# Designing a minibinder against a predicted peroxiredoxin

The target is a predicted peroxiredoxin from Hyphomicrobiales, possibly a single domain of it: MHFAISATYGPTDPTRAMLPFIFATSAVQSGDSVTLMLFADAVFTAIEGVGAKLVPVGPPNRYEEIAAHPNVTLMVCKPCVEARGLAASALDKRVKLAGMNEFHAAAKQPDSRVVNF

The starting design is a 75-residue minibinder: STREEREEARVDRMIRVLSPDQLRQQLEAIADIMKAQPPEQAARNAQLFRRLGRRVPPSSRPRVEELAAEIERAN

Computed backbone of the complex, before any changes:
Amino acid sequence: MHFAISATYGPTDPTRAMLPFIFATSAVQSGDSVTLMLFADAVFTAIEGVGAKLVPVGPPNRYEEIAAHPNVTLMVCKPCVEARGLAASALDKRVKLAGMNEFHAAAKQPDSRVVNF
Amino acid sequence: STREEREEARVDRMIRVLSPDQLRQQLEAIADIMKAQPPEQAARNAQLFRRLGRRVPPSSRPRVEELAAEIERAN
């Protein structure tokens, strides 16, 4: 099955920022595929070097495992990146700059489920 | 502001539960974000980083100042 995961919390709330990555870990360990899209302040997690440094309270940091996982498409909201003045070159090279239409397409797949963080 | 108040409350909670090394690592993540933001925000971001950093234990304060200076001169 496929999970389309949306995330809106950024690194100043590192526990909430990490929860989408924890869910993605459970999904890929069960043999599912994932589209994980970072919206709003969550795009800051995708800045090169940032995601791996987060210290959530309770859950482990799963950023690197998920960003490198072959069954995960890690997307960042291009308008959100632009509104925050971030250069695309500042982002983790494994992410895909995308818009809502790409997230909608992932959510619309047969056998897909949507999870929002 | 209310946003700044929420950020301060989060820092206070982290101080209560994170080790000094964990707190330093989280501060470094925030500094990396601020260094990636537009250079016209550098002075404001350095000021905000120092404000939040006044809440950390004394052992972490020299590192807060090092990071704030890096933020201020970024780009």

The site includes a target stretch from P11 to P14, a hydrophobic patch formed by F44, I47 and V50, and the neighboring K53, V55 and V57. The binder lays its second helix across this surface, while its first helix reaches the target's T12, D13, P14, D41 and V57. All structures and outcomes here come from a prediction model's assessment of the interface, and none was measured in a laboratory.

## 1. R to Q at position 6

The binder's R6, in the first helix, has no consistent contact with the target. The calculation is indifferent to this mutant. Glutamine makes no lasting contact either, so the charge here seems to matter little. The starting design stays.

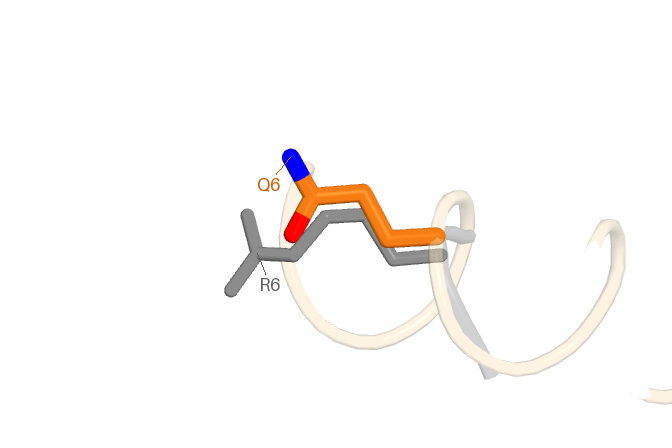
R to Q at position 6, with no target residue near enough to draw; close-ups show old side chains in gray, new ones in orange and target residues in blue. Each close-up shows one of several predicted models, with close polar atoms joined by dashes; only those that persist from model to model count as bonds in the text.

## 2. R to A at position 10, I to W at position 33

In the binder's first helix, R10 lies against the target's T12 and D13, hydrogen bonding to the T12 backbone and forming a salt bridge with D13. In the second, I33 nestles among the target's P11, F44, I47 and V50.

The pair is strongly disfavored by the calculation, which finds no reliable binding arrangement. Alanine cannot make arginine's polar bonds, and tryptophan may overfill the hydrophobic patch. Either could be responsible.

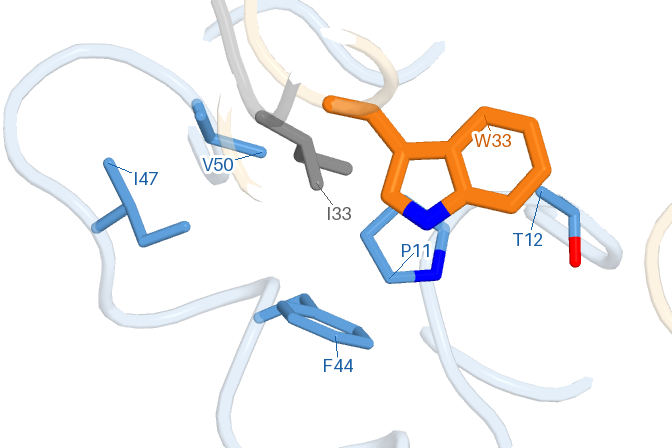
I to W at position 33, overlaid on the earlier pose, with target P11, T12, F44, I47 and V50.

## 3. R to A at position 24

The binder's R24 belongs to the second helix and has no regular partner on the target. The calculation favors this mutant, making it the best design so far.

A24 also stays clear of the target, and the binder's R3 loses its salt bridge with the target's D41. The contacts do not explain the gain, though alanine's liking for helices may contribute.

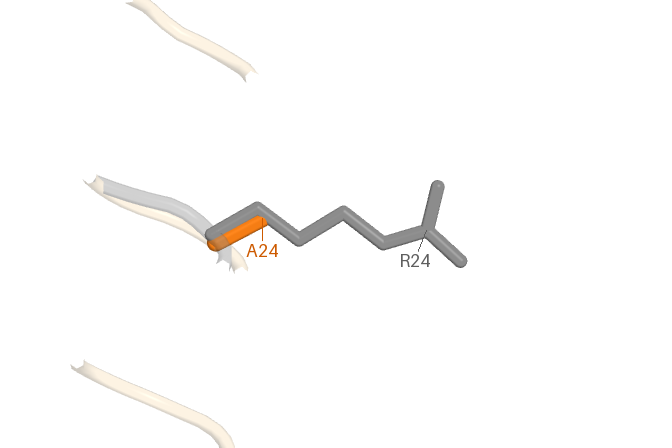
R to A at position 24, with no target residue in drawing range.

## 4. R to Q at position 6

This replacement returns, now alongside A24, with the binder's R6 still lacking a stable contact. Again the calculation has no preference. Q6 finds no partner, and arginine is kept.

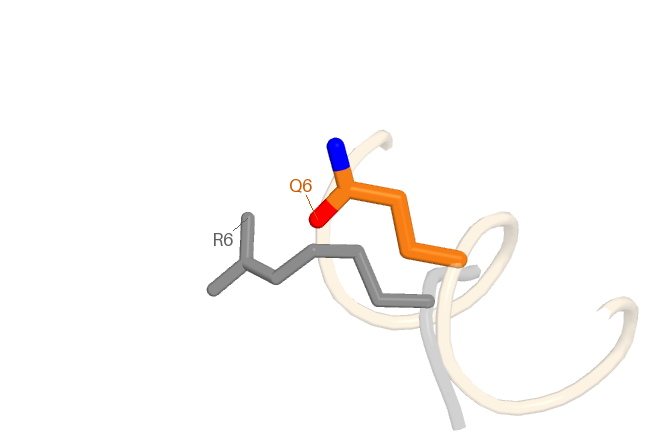
R to Q at position 6, without nearby target residues.

## 5. R to L at position 10

The binder's R10 bonds to the target's T12 backbone and pairs with D13. Leucine in its place is heavily disfavored.

L10 rests against T12 but can make neither polar bond. The binder's M14, V17 and L18 also lose their respective contacts with the target's P14, V57 and V55, and its R6 approaches the like-charged target R84. Arginine probably helps hold the first helix in position.

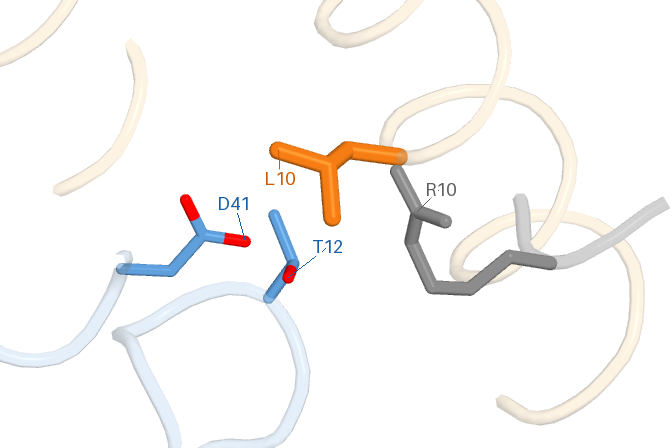
R to L at position 10, with the old binder overlaid on the new pose, beside target T12 and D41.

## 6. D to G at position 32

From the second helix, the binder's D32 forms a salt bridge with the target's K53. This mutant is disfavored by the calculation.

G32 only grazes the target's I47 and V50. Elsewhere the binder's R10 lets go of target D13, and its L18 leaves V55. Glycine both removes the charge pair and tends to loosen helices, and either effect may contribute.

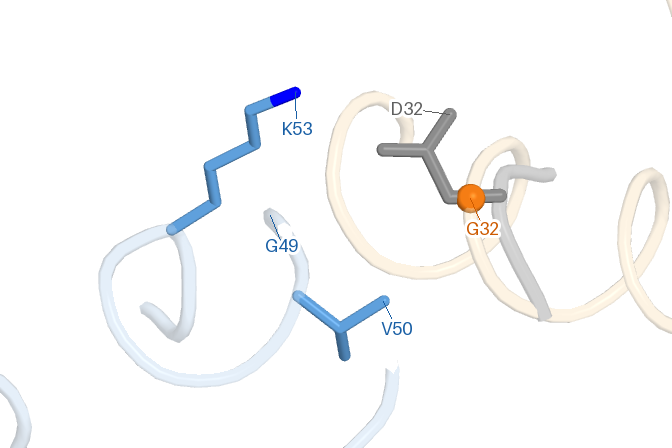
D to G at position 32, with target G49, V50 and K53.

## 7. Q to F at position 26

The binder's Q26, in the second helix, sits against the target's P14 and V55 and hydrogen bonds to the backbones of P11 and V55. The calculation strongly disfavors phenylalanine here, and no dependable pose emerges. The ring cannot make those bonds and is probably too bulky for the space.

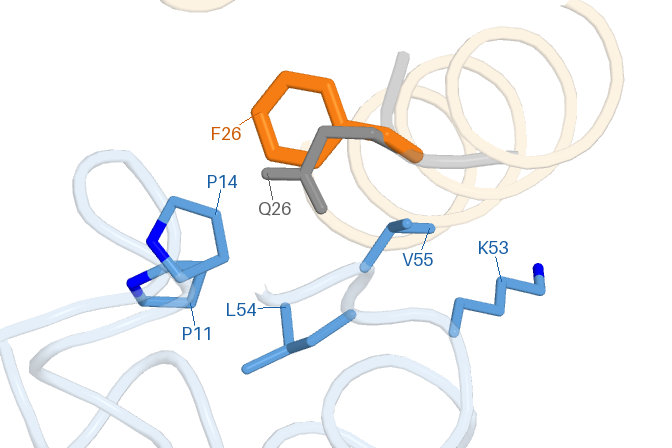
Q to F at position 26, overlaid on the earlier pose, with target P11, P14, K53, L54 and V55.

## 8. Q to L at position 37

The binder's Q37, in the loop after the second helix, brushes the target's F44, R84 and L86. The mutant is neither favored nor disfavored. Leucine touches the same residues just as lightly, perhaps too lightly for its hydrophobicity to pay off. Glutamine remains.

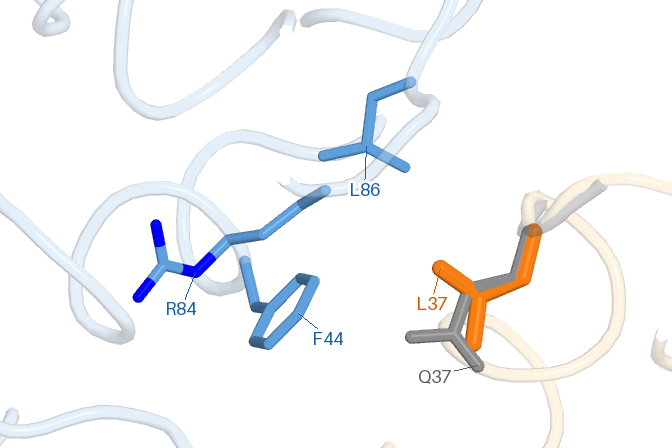
Q to L at position 37, with target F44, R84 and L86.

## 9. Q to Y at position 22

Early in the second helix, the binder's Q22 leans on the target's V55. Tyrosine is sharply disfavored, leaving the model unsure where the binder sits. An aromatic ring might seem a good partner for valine, but there may be no room for one here.

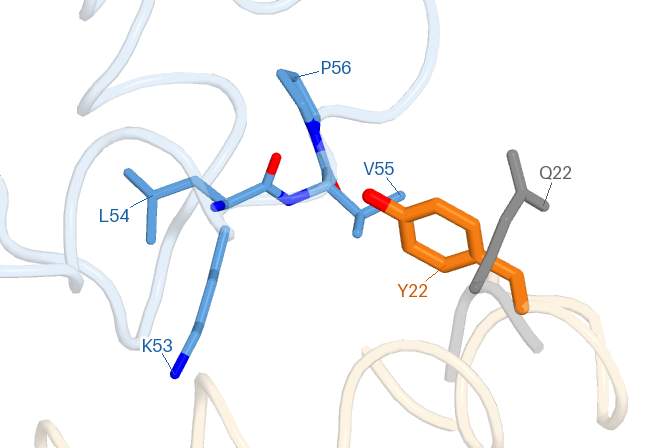
Q to Y at position 22, overlaid on the earlier pose, with target K53, L54, V55 and P56.

## 10. Q to E at position 25, A to F at position 29

Both positions are in the binder's second helix. Q25 touches the target's K53 and V55 and hydrogen bonds to the K53 backbone, while A29 lies against K53.

The calculation disfavors this mutant by a wide margin and settles on no convincing pose. Glutamate cannot donate a hydrogen bond as glutamine does, and phenylalanine may push the helix away. Their effects cannot be separated.

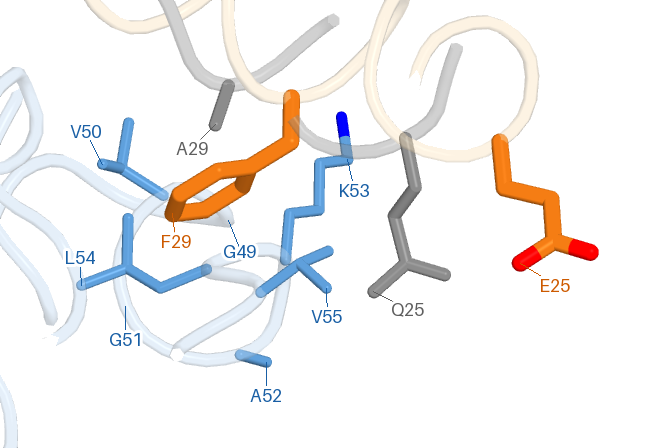
Q to E at position 25 and A to F at position 29, overlaid on the earlier pose, with target G49 through V55.

## 11. E to M at position 28

The binder's E28, also in the second helix, makes only glancing contact with the target's K53. Methionine is strongly disfavored, and the binder's placement becomes uncertain. So faint a contact does not explain the loss, although a negative charge near K53 could help without forming a salt bridge.

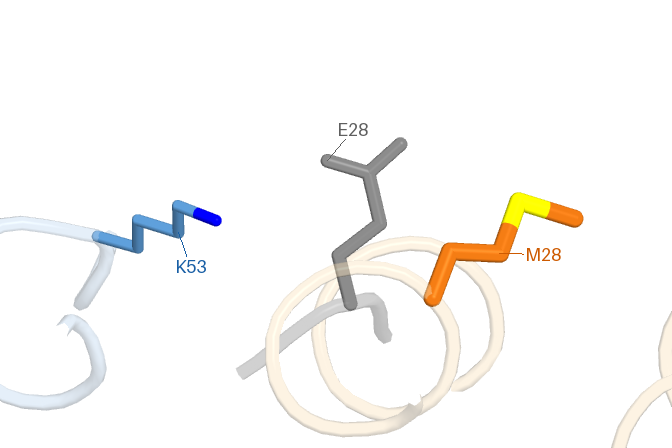
E to M at position 28, with target K53.

## 12. R to Y at position 10

The binder's R10 again starts out bonded to the target's T12 backbone and D13. The calculation heavily disfavors the mutant.

Y10 touches T12 and hydrogen bonds to the target's P11 backbone, while the binder's R13 takes over the pairing with D13. However, the binder's M14 and L18 lose their contacts with P14 and V55, and its Q25 loses the bond to K53. As with leucine, an uncharged residue here appears to unsettle the wider interface.

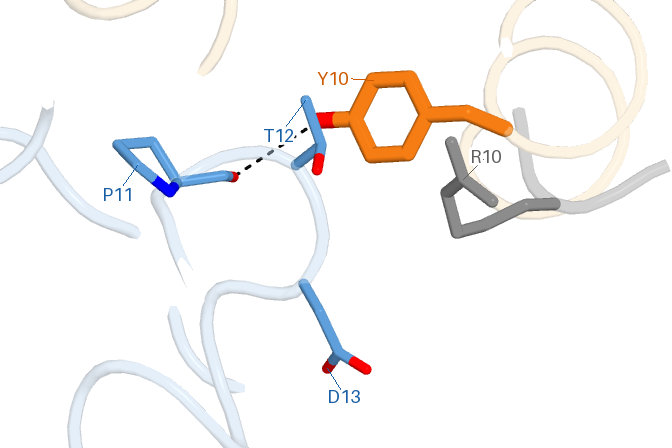
R to Y at position 10, with the old binder overlaid on the new pose, beside target P11, T12 and D13.

## 13. D to E at position 32, P to D at position 38

The binder's D32 pairs with the target's K53, and its loop residue P38 rests on the target's G85. The calculation rates this mutant about level with the best design so far, and it is not adopted.

E32 gives up the salt bridge and skims target residues I47 to V50. D38 forms a backbone-to-backbone hydrogen bond with G85, while the binder's Q37 gains contact with target F44 and a bond to the R84 backbone. These gains may offset the lost charge pair.

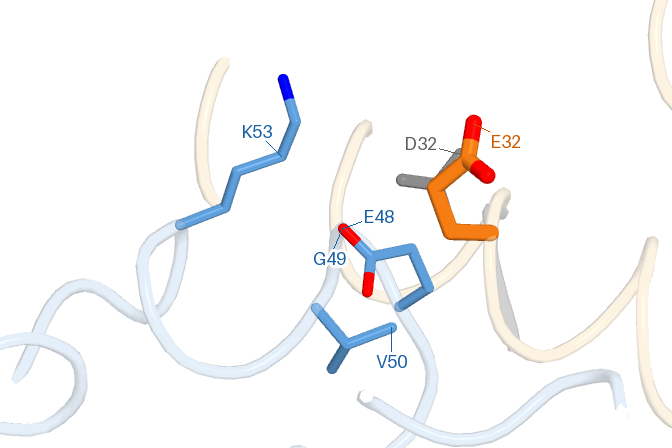
D to E at position 32, with target E48, G49, V50 and K53.

## 14. R to L at position 3, I to V at position 33

The binder's R3, at the start of the first helix, now has no lasting target contact. Its I33 sits among the target's P11, F44, I47 and V50. Favored by the calculation, this mutant becomes the best design so far.

L3 has no steady partner, and V33 keeps all of isoleucine's. The smaller valine may fit more comfortably, or removing a charge near the target's R84 may help. Neither replacement can be credited alone.

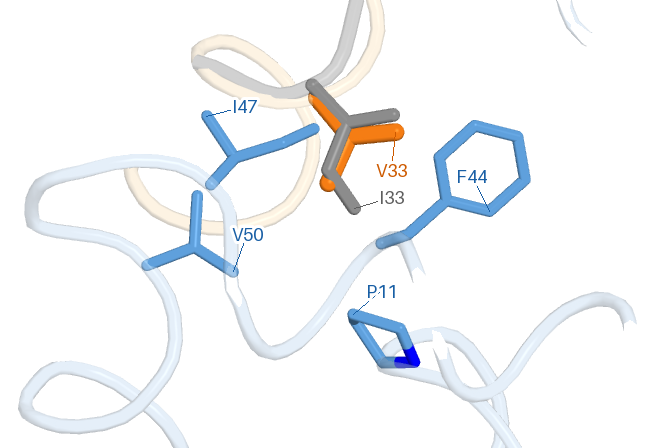
I to V at position 33, with target P11, F44, I47 and V50.

## 15. E to K at position 28, D to E at position 32

Both of these binder acids face the target's K53, E28 loosely and D32 through a salt bridge. The pair is strongly disfavored and yields no trustworthy pose.

Lysine could repel K53. E32 was tolerated in mutant 13, which casts suspicion on K28, but the accompanying residues differed there.

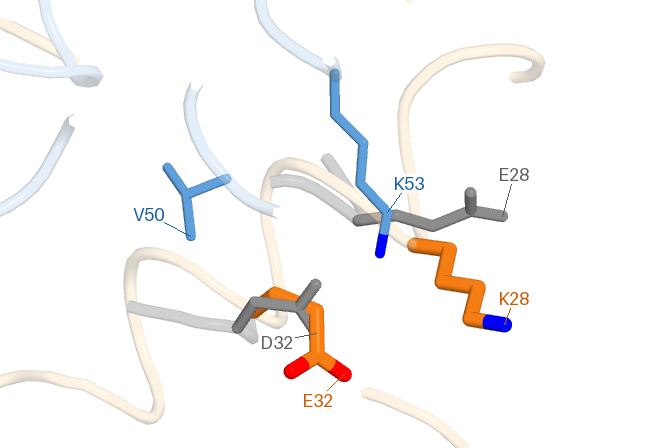
E to K at position 28 and D to E at position 32, overlaid on the earlier pose, with target V50 and K53.

## 16. Q to N at position 26

The binder's Q26 contacts the target's P14 and V55 and bonds to the P11 and V55 backbones. The calculation favors asparagine, and this mutant takes over as the best design so far.

N26 keeps everything except the P11 bond. The binder's R10 gives up D13 and its backbone bond, settling against target T12 and D41, while the binder's L3 reaches target R84. The shorter amide may let the binder seat better while preserving a hydrogen bond that phenylalanine could not make.

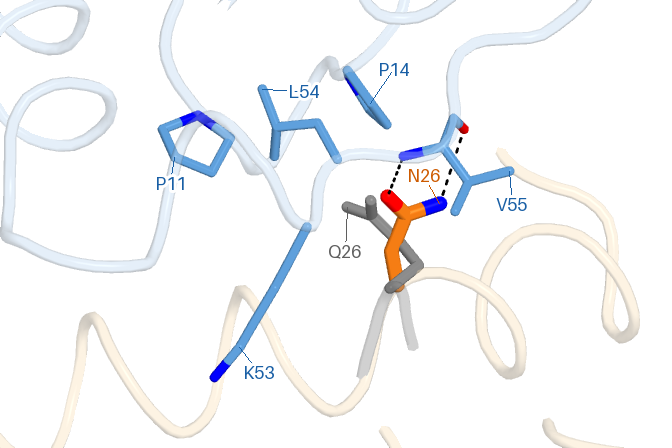
Q to N at position 26, with target P11, P14, K53, L54 and V55.

## 17. E to S at position 28, P to A at position 38

The binder's E28 lightly touches the target's K53, and its P38 lies on the target's G85. This mutant is strongly disfavored by the calculation.

The binder adopts a different pose, in which neither new residue holds a contact. Losing the acid would fit the earlier results at position 28, but losing proline's rigidity could also matter.

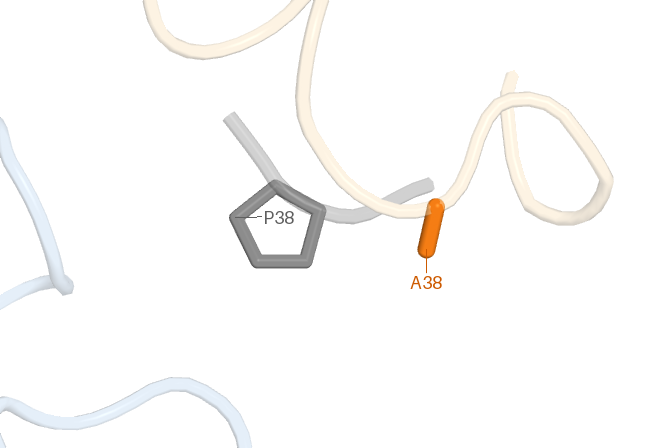
P to A at position 38, with the old binder overlaid on the new pose and no target residue close enough to draw.

## What this target wants from a binder

The best design overall is mutant 16: STLEEREEARVDRMIRVLSPDQLAQNLEAIADVMKAQPPEQAARNAQLFRRLGRRVPPSSRPRVEELAAEIERAN

It carries R to L at position 3, R to A at 24, Q to N at 26 and I to V at 33. The calculation favors it far above the start and is confident in the modelled interface.

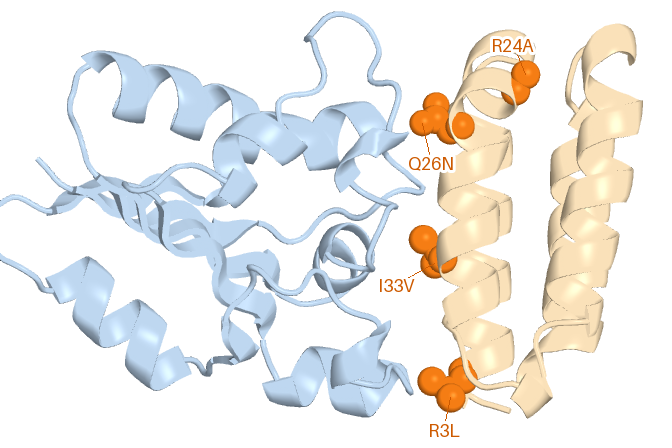
The final complex, with the target in pale blue, the binder in pale orange and side chains that differ from the start as orange spheres.

The predictions favor a second helix that fits closely against the target. Binder position 33 suits a modest, branched hydrophobic side chain facing the target's P11, F44, I47 and V50, with I30 alongside on P11 and T12. Position 26 suits a short amide that bonds to the target's V55 backbone. Around the target's K53 and V55, the favored designs keep glutamines at binder positions 22 and 25, alanine at 29 and acids at 28 and 32.

In the first helix, the predictions favor arginine at position 10, which finally pairs with the target's D41 while the binder's R13 pairs with D13. Positions 6 and 37 tolerate the replacements tried.

The changes to avoid are aromatic rings at binder positions 10, 22 and 26, leucine at 10, glycine at 32 and loss of the acid at 28. Large rings at 29 and 33 are also suspect, although each was tried only alongside another replacement.